Nanobody variants against a CENP-V/GFA domain protein

The target is a CENP-V/GFA domain-containing protein from Cystobacterineae, and the sequence shown may be one domain of it.

Target sequence: MPEKNDVIRTATCACGQVELEGRGPPIIHVECFCDDCQEGGRRIEALPNAPSPRGPLGGTDFLLYRKDRLRVSRGESLLSGFKLKDASETRRLVATCCNSGMFMDMGPGPHWYSVYGNRFTGELPPLELRTCTRFKPAGVELPKDVPNHPSFLSVRFMTKLFLAWIPMLLKR

Starting nanobody: QLQLVESGGGLVQAGGSMRLSCAASGSITGYAMGWHRQAPGKQRELVAAIFQDVAAYDDSVKGRFTISRDNTKNTVYLQMNSLKVEDTAVYYCARADPLRADYIYWGQGTQVTVSS

Predicted starting complex, target first:
Amino acid sequence: MPEKNDVIRTATCACGQVELEGRGPPIIHVECFCDDCQEGGRRIEALPNAPSPRGPLGGTDFLLYRKDRLRVSRGESLLSGFKLKDASETRRLVATCCNSGMFMDMGPGPHWYSVYGNRFTGELPPLELRTCTRFKPAGVELPKDVPNHPSFLSVRFMTKLFLAWIPMLLKR
Amino acid sequence: QLQLVESGGGLVQAGGSMRLSCAASGSITGYAMGWHRQAPGKQRELVAAIFQDVAAYDDSVKGRFTISRDNTKNTVYLQMNSLKVEDTAVYYCARADPLRADYIYWGQGTQVTVSS
């Protein structure tokens, strides 16, 4: 059943001081295994008392939201970003009160934010695919419940990003 | 540098049909392609866009216009049927990367005039 645009999903940091609101359905729910998400996870996990952004399979769940459909509803001053490399456009935003990774901002080009899925407090739309699975931790067997793509970009994923982009061009 | 050249515009009577073409000087494979239009005194607006075999249309042209692409010829088409006077505009071809929405290449445009 298509989800109504007025449904609100809430992601919170571990201590509750930072809150994000996502309006309507996300573009997609994915689990990413790429090298950058592995390194980003390790860096967040090294922060004092930080909850891990990675799930039990070693991947990182994301809900992708259009930039005009995600807002910081509480605690914006507590967010601090880091880059894996100085030249990167991608910043990983962390709630400094408890060191919870909250979302990624990939700079001005992409029309979406990638929100860490394990920060949401309610029921999520189903996972739709896993990406970059060639980088999964050694010894992990992935379920066959959704497509497991070894590389990052798939036609299905790109098509979802495209379809989300068009209404933004029409200001809808 | 990528060049996009539109052709096929001109004068047509209301109810008529016209086909626009957009020839790219480089590959369009893997990119989103679109047609925009700008009527006199109005802002440029998206008419149709295509990525792979998935097309999207502005509501004002659904059922009348069809966007298509031929990646082997690096060419995008807009078939316009049941033309109305309000379709009168300069039509622009565009190429965009769906991952980088702020990188859009534009053609120079072709005039379409629909007379009553």

The site is a largely hydrophobic helical stretch of the target, including M158, F162, W165, I166 and L169, together with W112 on a strand and loop residues such as G109, P110, H111 and R172. Numbering is sequential along each chain and follows no antibody scheme. Every verdict on binding, like every structure, is computed rather than measured. Each variant is made from and compared with the baseline, the best design so far.

Problem: What does A49I do in the binder's CDR2?

Solution: It underperforms the starting design in silico. A49 rests against target F162, whereas the variant has no reliable modelled pose. Branched isoleucine may be too bulky here.

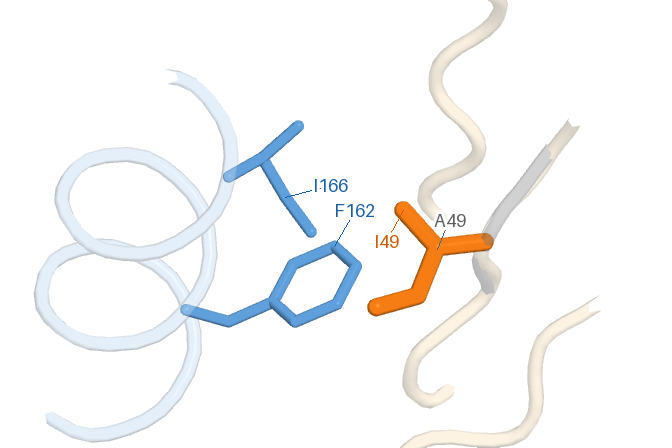
A49I is overlaid on the earlier pose, with the old side chain gray, the new one orange and target F162 and I166 blue. Only one of the repeated predictions is pictured each time, with dashes for its possible hydrogen bonds; the text follows the consensus of the predictions, so the two can differ.

Problem: How does F51L, also in CDR2, fare?

Solution: This variant underperforms in silico. F51 lies across target M158, T159 and F162, and with leucine the binder cannot be placed confidently. The broad ring plausibly covers this helical surface better.

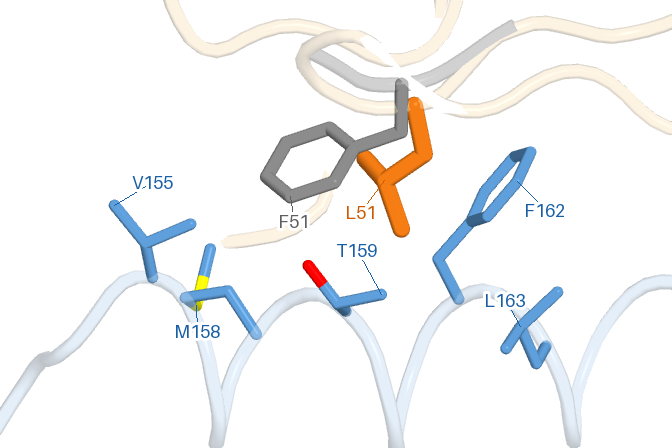
F51L is overlaid on the earlier pose beside target M158, T159 and F162.

Problem: What follows from V54I in CDR2?

Solution: The baseline outperforms it in silico. V54 contacts target L163, but the variant's pose is uncertain, so crowding by the extra carbon is only a possibility.

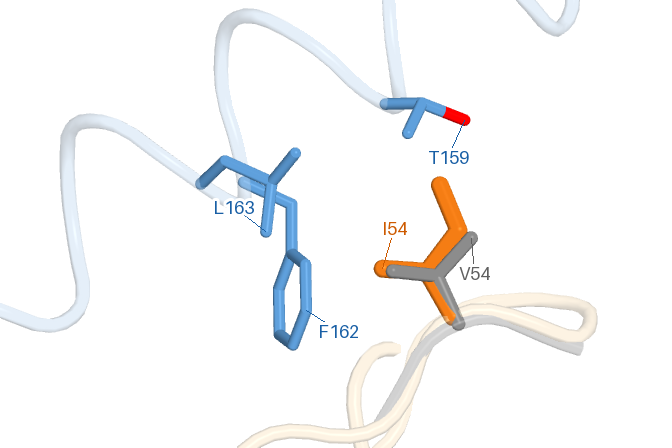
V54I is superimposed on the earlier pose near target T159, F162 and L163.

Problem: What is the effect of A101S in CDR3?

Solution: It outperforms the start by a wide margin in silico and becomes the baseline. Alanine touches only target W165. Serine keeps that contact, adds target H111, and hydrogen-bonds to the backbone of target G109, including through its own backbone. A small polar residue probably suits the exposed peptide groups of this loop.

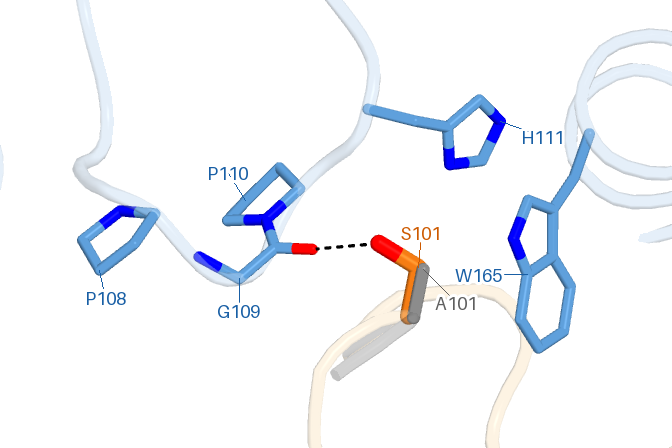
A101S is shown with target G109, P110, H111 and W165.

Problem: How does L99D in CDR3 compare?

Solution: In silico, it underperforms heavily. L99 nestles against target W112 and L153, while the aspartate variant yields no trustworthy pose. Burying a charge among hydrophobic side chains is the likely cost.

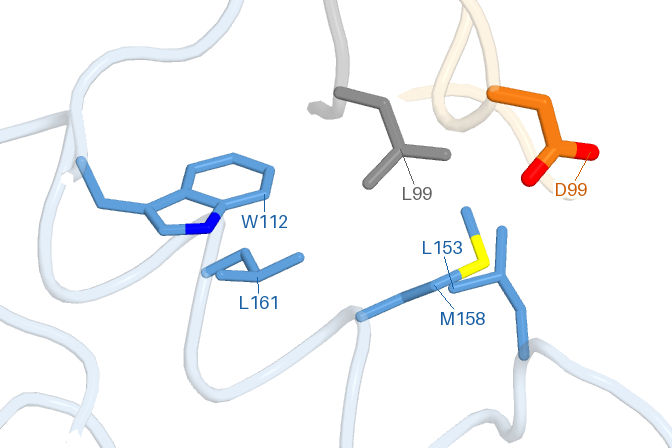
L99D is overlaid on the earlier pose among target W112, L153, M158 and L161.

Problem: What happens with S101R?

Solution: The variant greatly underperforms in silico. Arginine retains the contacts with target H111 and W165 and the backbone-to-backbone bond with target G109, but loses serine's other hydrogen bond to G109. That loss, or the added bulk and charge, may be responsible.

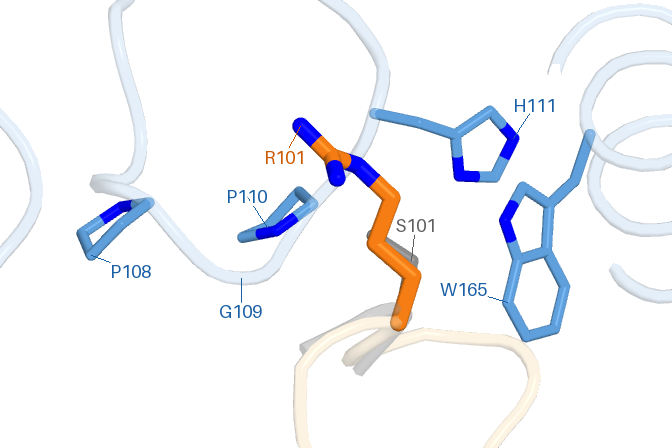
S101R appears beside target G109, P110, H111 and W165.

Problem: What does Y103F do in CDR3?

Solution: It outperforms the baseline in silico and is carried forward with A101S. Tyrosine makes no consistent contact, whereas phenylalanine meets target W165, I166 and L169. Removing the hydroxyl presumably lets the ring settle on this nonpolar patch. Elsewhere, binder A49 gains target I166, and binder S101 gains target P110 while losing its backbone-to-backbone bond with G109. Binder D58 and L99 ease away from target L170 and W112, respectively.

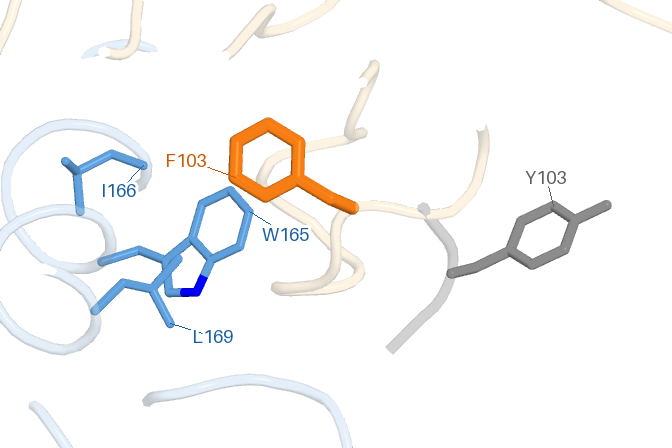
Y103F is shown with target W165, I166 and L169, the old binder overlaid on the new pose.

Problem: What comes of the CDR3 charge reversal D102R?

Solution: It roughly matches the baseline in silico and is not kept. Either residue only grazes target W165, which may be why the charge matters little. Binder S101 gains a backbone hydrogen bond to that tryptophan, while binder F103 loses target I166.

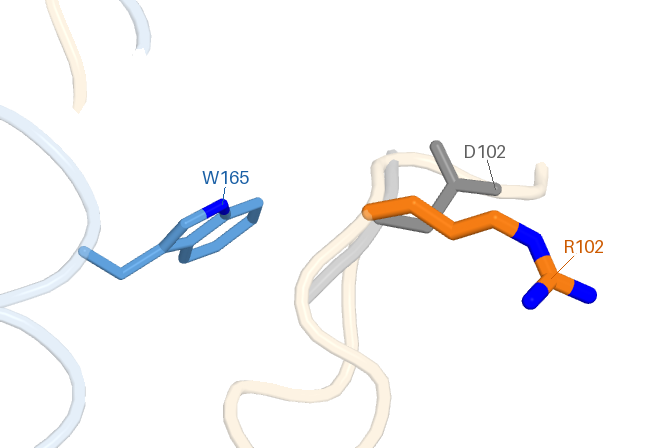
D102R is drawn next to target W165.

Problem: How does L99M fare?

Solution: The two designs are about level in silico, so leucine stays. In this baseline L99 contacts target F152, L153, M158 and L161, and methionine keeps all but L153. Taken with L99D, this suggests that hydrophobic character matters more than exact shape.

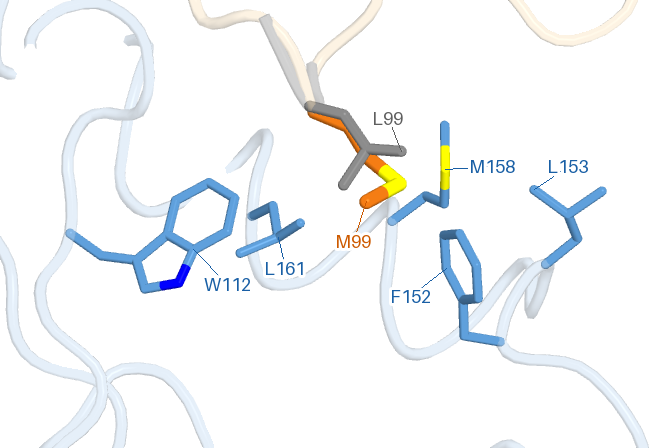
L99M is shown among target W112, F152, L153, M158 and L161.

Problem: What is the effect of S101H?

Solution: Histidine underperforms serine by a large margin in silico. S101 now touches target P110, H111 and W165 and hydrogen-bonds to H111, including its backbone. Histidine trades P110 for target W112 and loses those bonds. Binder P98 and L99 also lose target M158, and P98 loses target F162, suggesting that the ring displaces CDR3.

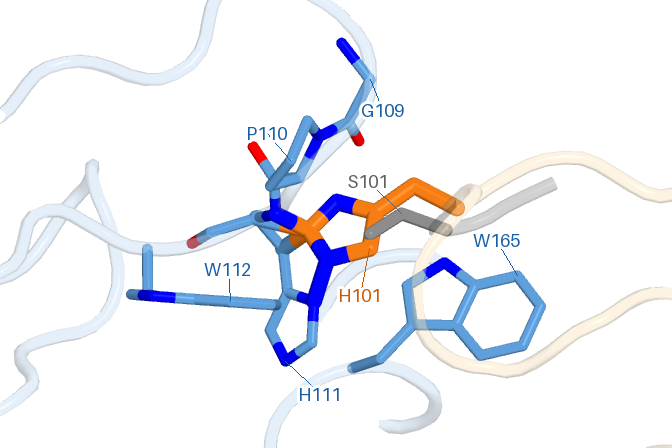
S101H appears with target P110, H111, W112 and W165.

Problem: What follows from R100D in CDR3?

Solution: The substitution underperforms in silico. Both residues merely brush target G109 and P110, though binder F103 loses target I166. The contacts do not explain this result well.

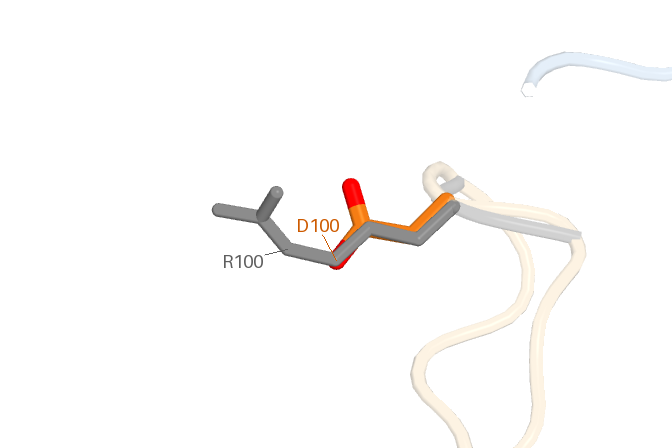
R100D is shown with no target residue close enough to draw.

Problem: How does D58I in CDR2 compare?

Solution: In silico, the baseline outperforms it. Isoleucine turns a glancing contact with target L170 into a fuller one, while binder F103 loses target I166. The cause is unclear, but added hydrophobic contact does not guarantee better predicted binding.

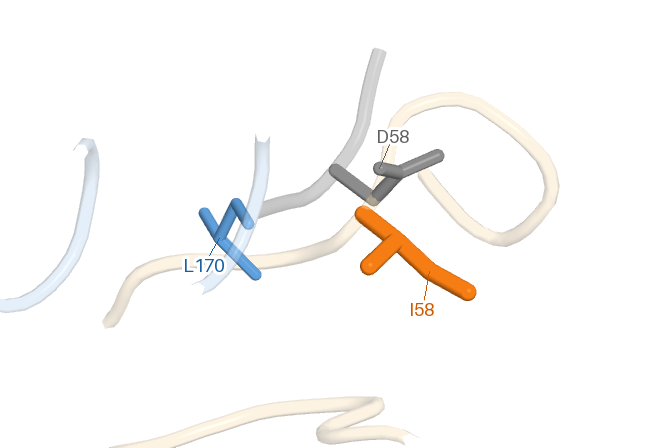
D58I is drawn beside target L170.

Problem: What does P98F do in CDR3?

Solution: It performs about as well as the baseline in silico, and proline stays. Both residues contact target M158 and F162. Binder D58 gains target L170 and binder S101 a backbone hydrogen bond to target W165, while binder L99 loses M158. These shifts may cancel out.

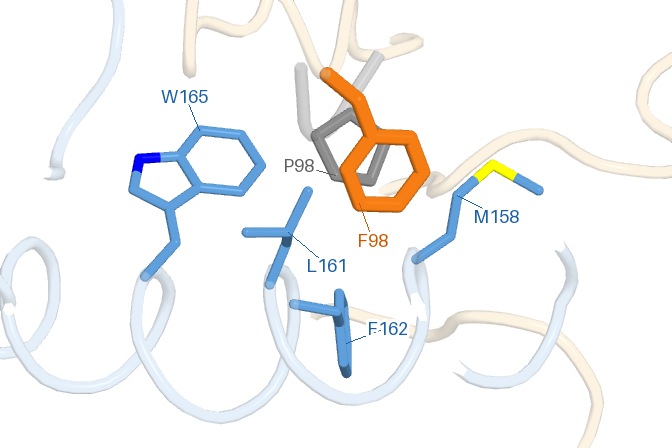
P98F is shown with target M158, L161, F162 and W165.

Problem: What does P98L do at the same position?

Solution: Leucine outperforms proline in silico, joining A101S and Y103F in the baseline. It keeps target M158 and F162 and also reaches W165, although binder F103 loses target I166. Neither proline nor phenylalanine makes that tryptophan contact, so it plausibly explains the gain.

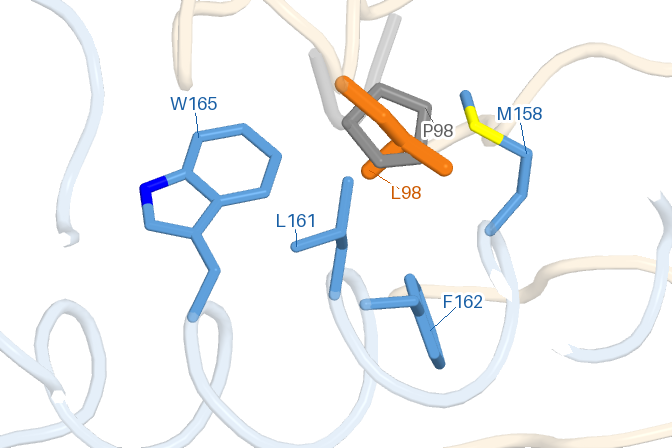
P98L is shown with target M158, L161, F162 and W165.

Problem: What happens with S101Y?

Solution: This variant underperforms in silico. Tyrosine adds target W112 and L161 and a backbone hydrogen bond to target W165, but gives up target P110 and the hydrogen bonds to H111. Binder L98 loses target F162, and binder L99 loses target L153 and M158. The ring seems to gain contacts at its neighbours' expense.

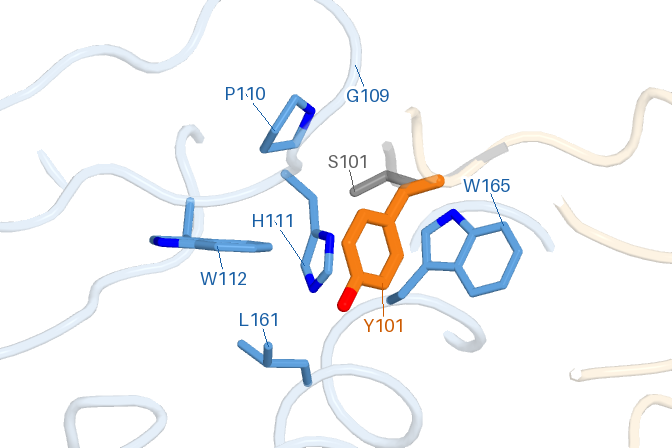
S101Y appears among target P110, H111, W112, L161 and W165.

Problem: How does S101F fare?

Solution: It underperforms severely in silico. Phenylalanine touches target H111, W112, M158, L161 and W165, with a backbone hydrogen bond to W165, but lacks serine's bonds to H111. Binder L98 and L99 lose the same contacts as with tyrosine. Every larger residue tried here sheds hydrogen bonding to the target loop, a likely shared cause.

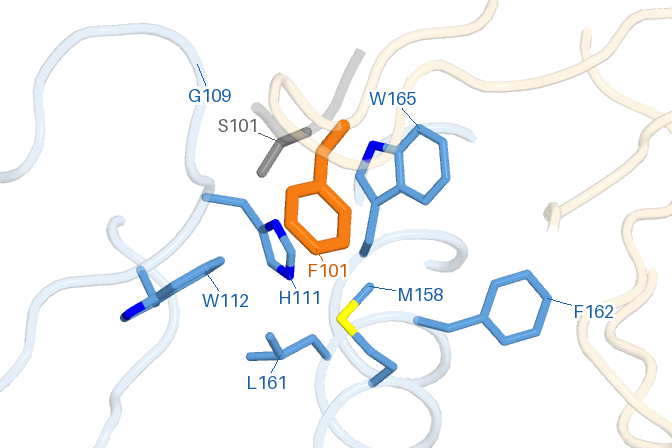
S101F appears among target H111, W112, M158, L161 and W165.

The best design overall carries P98L, A101S and Y103F. It far outperforms the start in silico, and its interface is predicted with confidence.

Best design: QLQLVESGGGLVQAGGSMRLSCAASGSITGYAMGWHRQAPGKQRELVAAIFQDVAAYDDSVKGRFTISRDNTKNTVYLQMNSLKVEDTAVYYCARADLLRSDFIYWGQGTQVTVSS

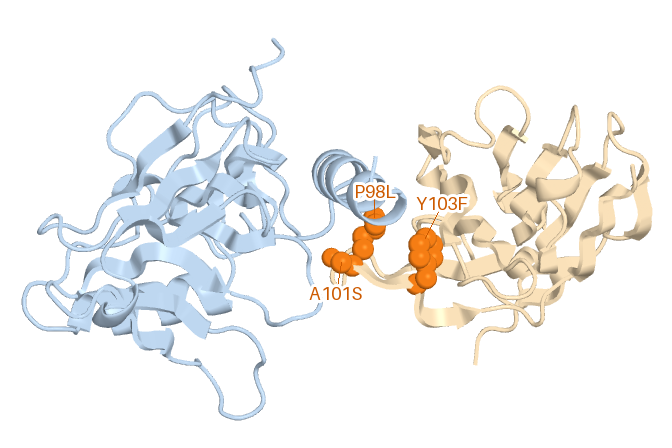
The whole final complex shows the target in pale blue and the binder in pale orange, with the P98L, A101S and Y103F side chains as orange spheres.

The predictions favor a binder that covers the target's helical face with well-fitted nonpolar side chains. In CDR3, that means leucine at 98 against target M158, F162 and W165, leucine or methionine at 99 near target F152 and M158, and phenylalanine at 103 against target W165 and L169. Binder position 101 calls for small, polar serine, which hydrogen-bonds to the target loop around H111.

In CDR2, the predictions favor small A49, aromatic F51 and compact V54 around target F162 and L163, though each is compared with only one alternative. Binder L46 also covers target I166, L169 and L170, and binder D59 forms a salt bridge with target R172, but neither is varied. Binder position 102 tolerates either charge. The choices to avoid, by these predictions, are aspartate at 99 or 100, isoleucine at 49, 54 or 58, leucine at 51, and bulky side chains at 101, even when they touch more of the target.